User: The target is the periplasmic component of an ABC-type amino acid transport/signal transduction system from Pseudomonadota.

Target sequence: MNAKSLVTAALLIAGSSLAAQAADTINVATNIANVPFEFQDGSGTLMGFEVDIMRLVGEKLGKPVEFQEMPFQSLFAAVQSTRSDVAIGSITITPTRMEQVAFTQPMFDADQCLTVGAKSGIEGVEGMEGKTLAVITGTTGEIWASESEGKLKFASISRYDGNQDPMMDIATGRIDGFVHDCPIDAYYIKDKPQFKIVATIPTNEQFGLMLPKNSPILEGVNKAITELKESGEMAKLHEKWFGMAPAEDSSTVKVLPMPGL

Starting nanobody, numbered sequentially: QVQLQESGGGLVQPGGSLRLSCTASESILSFYLLGWYRQISGKERELVARINDIYPSIDYSDSVKGRFTITRDNTKNTVYLQMNSLKRGDTAVYYCNAVEYPRGNGKNIWGQGTQVTVSS

Predicted complex (target, then binder):
Amino acid sequence: MNAKSLVTAALLIAGSSLAAQAADTINVATNIANVPFEFQDGSGTLMGFEVDIMRLVGEKLGKPVEFQEMPFQSLFAAVQSTRSDVAIGSITITPTRMEQVAFTQPMFDADQCLTVGAKSGIEGVEGMEGKTLAVITGTTGEIWASESEGKLKFASISRYDGNQDPMMDIATGRIDGFVHDCPIDAYYIKDKPQFKIVATIPTNEQFGLMLPKNSPILEGVNKAITELKESGEMAKLHEKWFGMAPAEDSSTVKVLPMPGL
Amino acid sequence: QVQLQESGGGLVQPGGSLRLSCTASESILSFYLLGWYRQISGKERELVARINDIYPSIDYSDSVKGRFTITRDNTKNTVYLQMNSLKRGDTAVYYCNAVEYPRGNGKNIWGQGTQVTVSS
Repeated sequence: MNAKSLVTAALLIAGSSLAAQAADTINVATNIANVPFEFQDGSGTLMGFEVDIMRLVGEKLGKPVEFQEMPFQSLFAAVQSTRSDVAIGSITITPTRMEQVAFTQPMFDADQCLTVGAKSGIEGVEGMEGKTLAVITGTTGEIWASESEGKLKFASISRYDGNQDPMMDIATGRIDGFVHDCPIDAYYIKDKPQFKIVATIPTNEQFGLMLPKNSPILEGVNKAITELKESGEMAKLHEKWFGMAPAEDSSTVKVLPMPGL
Repeated sequence: QVQLQESGGGLVQPGGSLRLSCTASESILSFYLLGWYRQISGKERELVARINDIYPSIDYSDSVKGRFTITRDNTKNTVYLQMNSLKRGDTAVYYCNAVEYPRGNGKNIWGQGTQVTVSS
């Protein structure tokens, strides 16, 4: 081979290698204001439970991961158009969404939690009889509280909006308990011993990674989730971000079928 | 920021029909509650119809059951309210509402409203 032929072959090999690397990148659409799942720290560094999951998924697939930050509402269009390969954002798996997009197996249970003052003596939801319960208007917690009021006999339901802090009113004794998203409240209270989660209220809501309907990487990404569960890495990520090990029967631990199969 | 735009309001005679549309500036797959409320002059805003995507159900107020139907078209990011057998008491400003989940704060998004007037 003369020197000109070797240079031509090297350029073709180099071009093929660069194209292969670029084609292999997993582009991840992500929310940026969803603590502790995906968020920015004070320096603008993206972090969180699902960010860590996607980095480990990339490692298991031997593919670089790049994040594109956007509002929650934009995640769906990004995946549907295939501009993004995967979306993260604590995305609930629903039948309506599965008509338009695909999900991995569930990897998180999106339950509601009852939080009370640690010294209140309240145990479980039954301990709220004759007590004041806080909820945020427009949430699953509000719906549950309204449906449960007749059975559990709360003294009242205090409905907050996003400009109020029910946790502060627990701390001062103005309300007795707060029903809200477990992962958000577990993260909020993990270093605050004046609060205590005393009940988990199942909602059957589960989070999964969201992909295009016919994604060529869906099965590979789902297999990576299975491997993270079986190795205990998923449980370690849960403890890192939420301050406690996941329940043994939770979606974070159990290998589950992909939804719609 | 997501915007909701209502259309299809107007003047109609009793017993007539209207179809309201609410088009979102982003995908409606991001919402878990989609609905229509109304404000009758001199009264507080009240629920008319609501789709719950978490526990799949459709809720109607008693005053509209059997006459109104809420539907959605996810490809057009649009929610519809088919209003049949309209009565003078249905005269109101009708508002589209969407609630985003699972952001934890239950953010409500409201349209600007569209007037429906039932009059002979």

Reply: The structures and binding effects here are model predictions, and experiments might show something different.

User: What does Y101D do in the nanobody's CDR3?

Reply: Tyr101 only grazes the target, including Phe72, Arg97 and Glu205. The substitution is predicted to be helpful, and this mutant becomes the parent. Asp101 packs on Phe72 and forms a salt bridge with Arg97, so a charge pair likely serves better than a loosely held ring. The binder's Tyr32 also switches its hydrogen bonding from the target's Gly138 backbone to Thr92 and Glu205.

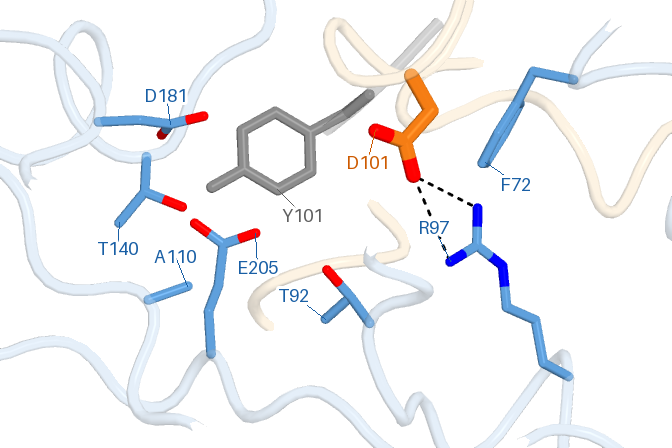
Y101D near the target's Phe72, Thr92 and Arg97, with the old side chain gray, the new one orange and target residues blue. In every panel, a dashed line is a polar contact in that particular model; the text goes by what most predictions agree on, which may be fewer bonds.

User: What about L33W with P56I?

Reply: Leu33 in CDR1 brushes the target's Gly138, and Pro56 in CDR2 rests on its Pro95. The mutant ranks lower, so the parent stays. Trp33 hardly reaches Ile143, Ile56 keeps the Pro95 contact, and the binder's Tyr32 loses its hydrogen bond to Thr92. The added bulk seems to gain little, though either substitution could be responsible.

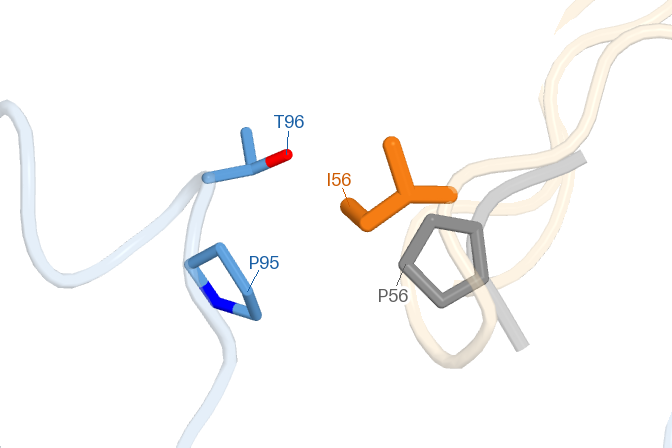
P56I beside the target's Pro95 and Thr96.

User: And S30G with L33H, both in CDR1?

Reply: Ser30 lies against the target's Phe72, Gln73 and Phe76, while Leu33 skims Gly138. The pair is predicted to be harmless but no improvement, and is not kept. Gly30 trades that packing for a backbone hydrogen bond to Gln73, and His33 packs on Gly138 and Ile143. Gains and losses may cancel.

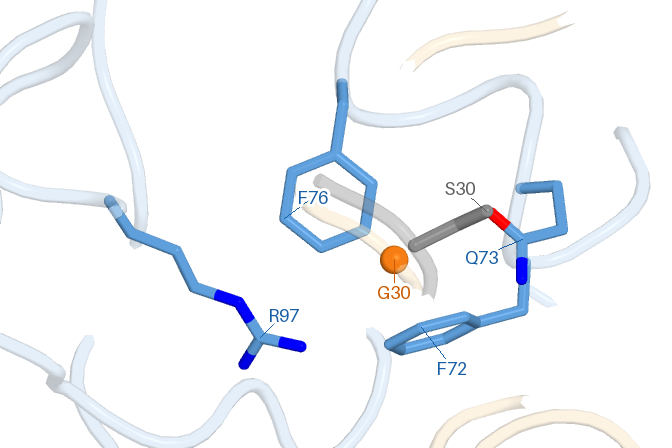
S30G near the target's Phe72, Gln73 and Phe76.

User: How does D101Y with P102S fare?

Reply: Asp101 holds the target's Phe72 and Arg97, and Pro102 sits on Thr139. The predicted effect is strongly negative, and the parent stands. No reliable pose emerges. Losing the salt bridge probably hurts, but the starting design also has Tyr101 and does dock, so Ser102 may contribute.

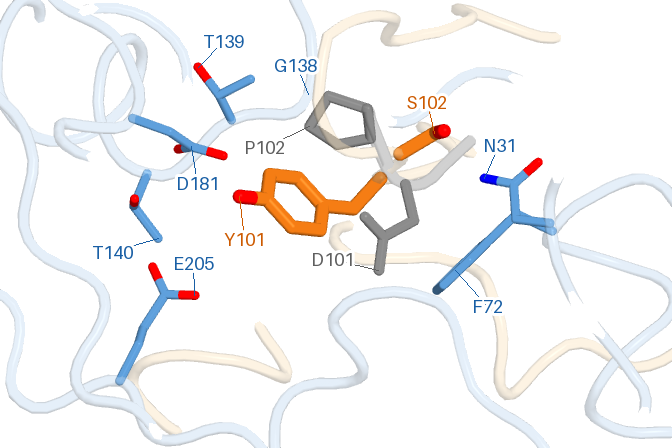
D101Y and P102S with the target's Phe72, Thr139 and Glu205.

User: What happens with L29R and G104L?

Reply: Leu29 in CDR1 nestles against the target's Phe76, Thr96, Arg97 and Gln100, and its backbone hydrogen-bonds to Arg97. Gly104 in CDR3 has only a glancing contact with Phe72. This mutant ranks far lower and is dropped. Its placement is too uncertain to read contacts from. Arginine would bring positive charge close to Arg97, and leucine could restrict CDR3, but the two effects cannot be separated.

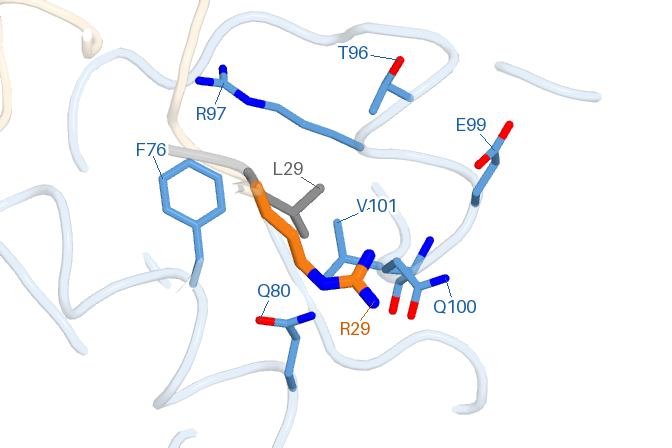
L29R, laid onto the parent's pose, among the target's Phe76, Thr96, Arg97 and Gln100.

User: What do Y55R and P102G do?

Reply: Tyr55 in CDR2 leans on the target's Ile143, and Pro102 on Thr139. The predicted effect is positive, making this the new parent. Arg55 forms a salt bridge with Glu147 on a target helix, while Gly102 just brushes Phe72. The binder's Asp101 gains a hydrogen bond to Thr92 as Tyr32 loses its bonds to Thr92 and Glu205. The charge pair, a more flexible CDR3 or both could explain the gain.

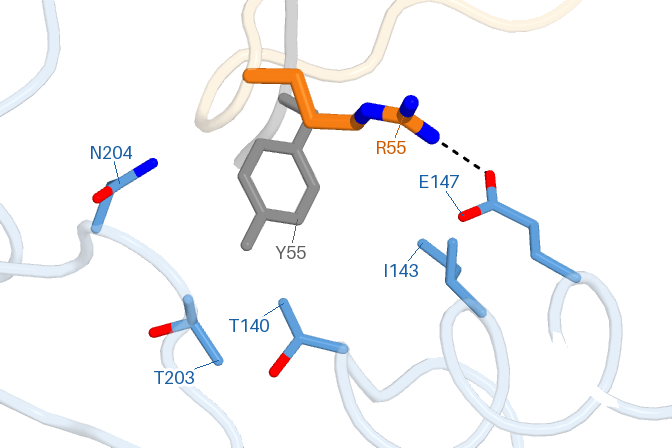
Y55R near the target's Ile143 and Glu147.

User: What about L29G with G102P?

Reply: Leu29 packs against the target's Phe76, Thr96 and Gln100, and Gly102 lightly meets Phe72. The pair is predicted to be very harmful and is discarded. Gly29 keeps only the backbone hydrogen bond to Arg97, and Pro102 makes no lasting contact. The pose shifts, and the binder's Ser30 comes off Phe72 and Gln73. Earlier parents tolerate Pro102, which suggests the missing leucine matters, without isolating it.

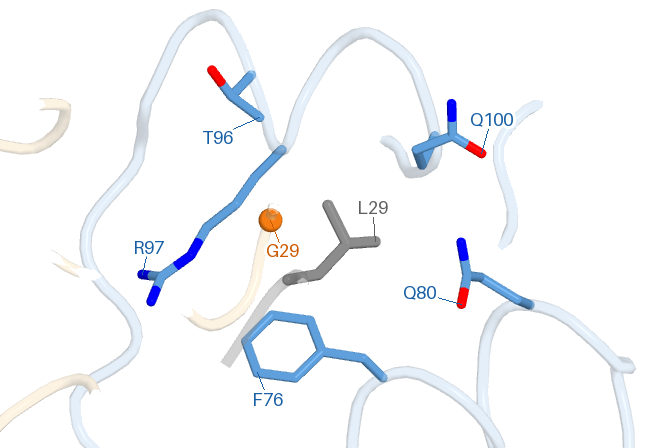
L29G beside the target's Phe76, Thr96, Arg97 and Gln100.

User: And L29H with R55A?

Reply: Leu29 occupies the patch by the target's Phe76, and Arg55 pairs with Glu147. The mutant ranks much lower, leaving the parent in place. It has no dependable pose. Histidine may be too polar or the wrong shape for that patch, and alanine cannot form the salt bridge, so two anchors are plausibly weakened together.

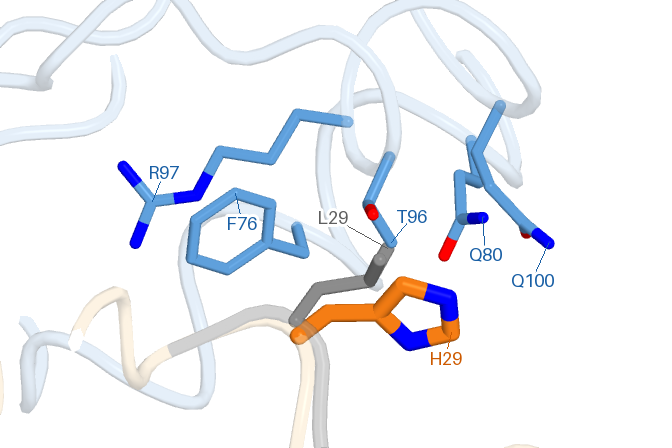
L29H near the target's Phe76, Thr96 and Gln100.

User: How do G102Y and R103M fare in CDR3?

Reply: Gly102 grazes the target's Phe72. Arg103 packs on Ser90 and Phe207, hydrogen-bonds to Thr92, and forms salt bridges with Asp181 and Glu205. The predicted effect is sharply negative, so neither is kept. Tyr102 packs on Asn31, Ala33 and Phe72 and bonds to the Ala33 backbone, while Met103 lies against residues including Asp181, Ile184 and Phe207. The new packing may not repay leaving acidic groups without their partner, or tyrosine may strain the loop.

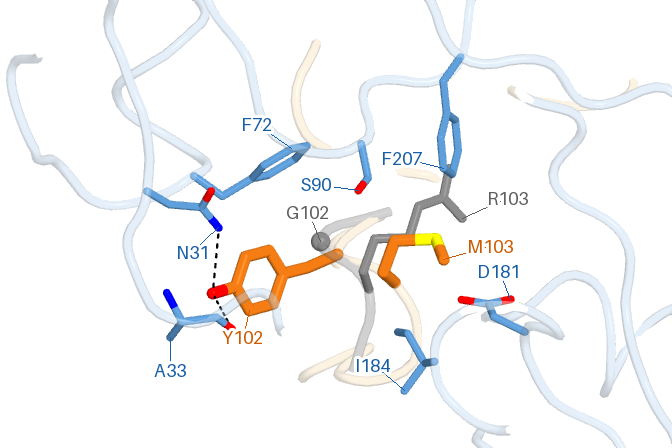
G102Y and R103M among the target's Ala33, Phe72, Asp181 and Phe207.

User: What is the effect of Y32N with D53N?

Reply: Tyr32 in CDR1 makes backbone-directed hydrogen bonds at the target's Gly138 and Thr140. Asp53 in CDR2 rests on Thr94 and Thr96, hydrogen-bonding to the latter. The pair is predicted to be harmful, and the parent remains. Both asparagines contact the target only faintly, and those bonds are gone. Asn32 is probably too short, and neutral Asn53 may be a weaker acceptor than aspartate.

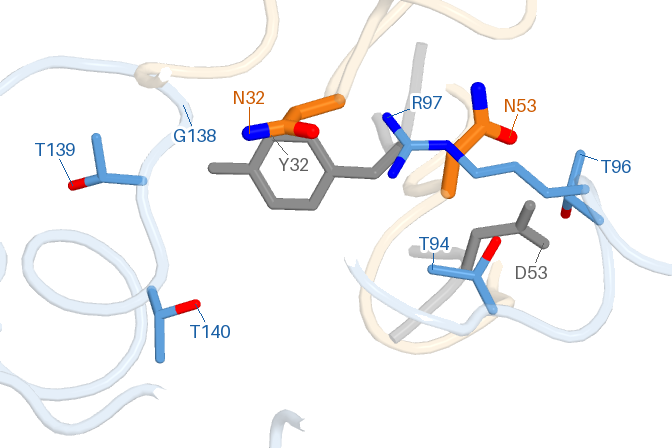
Y32N and D53N near the target's Thr94, Thr96, Gly138 and Thr140.

User: And Y32K with K107Q?

Reply: Tyr32 bonds to the target's loop around Gly138, while Lys107 in CDR3 has no steady contact. This mutant ranks higher and becomes the parent. Lys32 forms a salt bridge with Glu205, and Gln107 stays unengaged. The binder's Tyr37 and Trp110 now pack on Thr137, and Val99 on Thr139, though its Arg103 lets go of Thr92 and Phe207. A long, positive side chain reaching Glu205 is the likelier cause, but it is not tested alone.

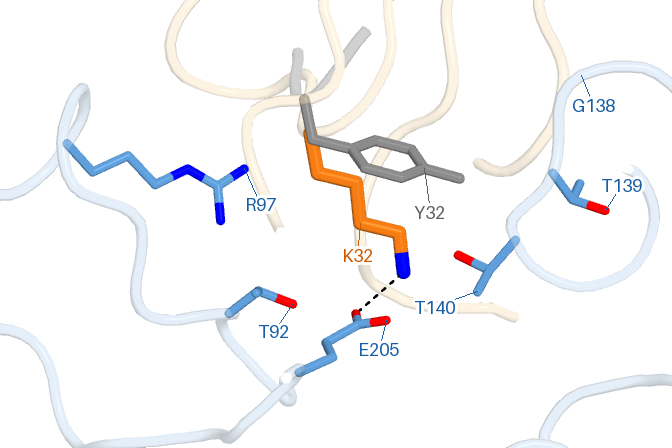
Y32K with the target's Gly138, Thr140 and Glu205.

User: What do L33I and E100M do?

Reply: Leu33 packs on the target's Thr139 and Ile143, and Glu100 in CDR3 on Phe72. The substitutions are predicted to be helpful together, and both carry forward. Ile33 keeps only Thr139, and Met100 stays on Phe72. A nonpolar side chain may suit that ring better than a carboxylate, but the contacts do not clearly explain the gain.

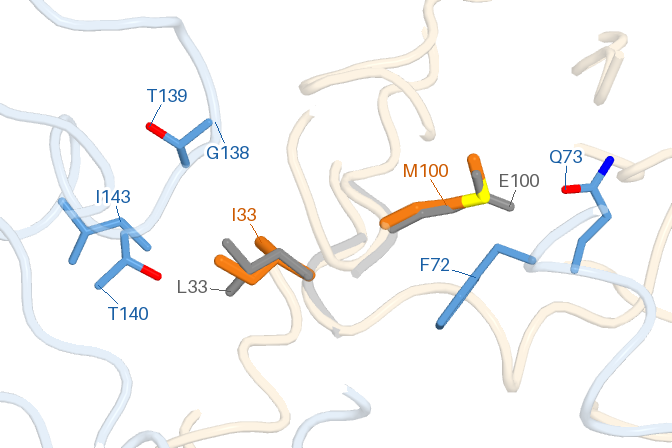
L33I and E100M near the target's Phe72, Thr139 and Ile143.

User: What about E26R with S30A in CDR1?

Reply: Glu26 touches the target's Gln73. Ser30 packs on Phe72, Gln73 and Phe76, with a backbone hydrogen bond to Arg97. The predicted effect is neutral, so the parent is retained. Arg26 and Ala30 preserve all these contacts, suggesting that neither the charge at 26 nor the hydroxyl at 30 is essential.

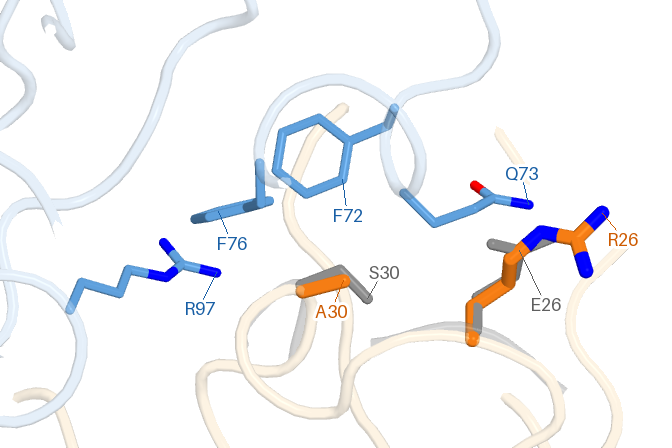
E26R and S30A beside the target's Phe72, Gln73, Phe76 and Arg97.

User: And I54G with N105E?

Reply: Ile54 in CDR2 packs on the target's Glu205, while Asn105 in CDR3 has no stable partner. The mutant ranks lower and is set aside. Gly54 only skims Thr94 and Glu205, and Glu105 finds no partner either. Lost packing is a plausible cause, although the added negative charge could also matter.

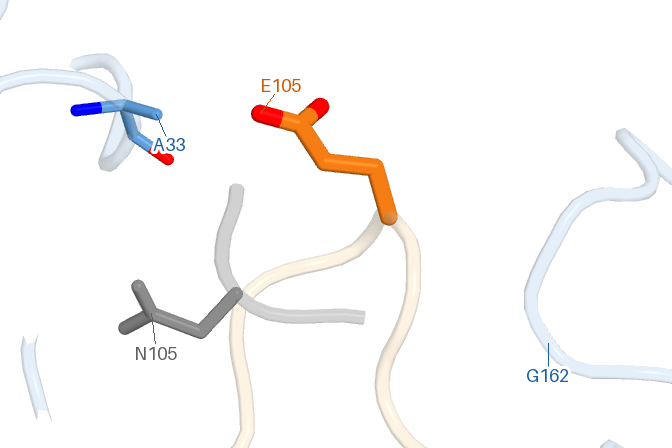
N105E near the target's Ala33 and Gly162, with the parent laid onto the new pose.

User: Which design is best overall, and what does this target want?

Reply: The best carries Y32K, L33I, Y55R, E100M, Y101D, P102G and K107Q. It ranks far higher than the start, with a confidently predicted interface.

Its sequence is: QVQLQESGGGLVQPGGSLRLSCTASESILSFKILGWYRQISGKERELVARINDIRPSIDYSDSVKGRFTITRDNTKNTVYLQMNSLKRGDTAVYYCNAVMDGRGNGQNIWGQGTQVTVSS

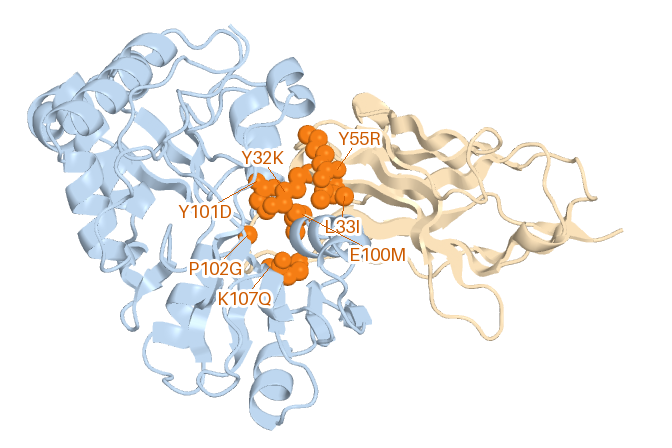
The whole final complex, with the target pale blue, the binder pale orange and side chains that differ from the start as orange spheres.

The predictions favor matched charges: the binder's Asp101 against the target's Arg97, Lys32 against Glu205, and Arg55 against Glu147. Only Asp101 is tested as a single substitution.

They also favor nonpolar packing, with the binder's Leu29 by the target's Phe76, Met100 on Phe72, Ile33 on Thr139 and Ile54 against Glu205. Asp53 supplies a hydrogen bond to Thr96, and the framework's Tyr37 and Trp110 rest on Thr137. Small residues fit at binder position 30, glycine works at 102, and 26 tolerates either charge.

The changes to avoid, all seen in paired substitutions, are replacing Leu29, shortening the side chains at 32, 54 or 55, and neutralizing Asp53. Putting tyrosine at 102 while removing Arg103 is also strongly disfavored, although that arginine packs only on the target's Ile184 in the final model. Extra packing alone does not appear to make up for lost charge pairs.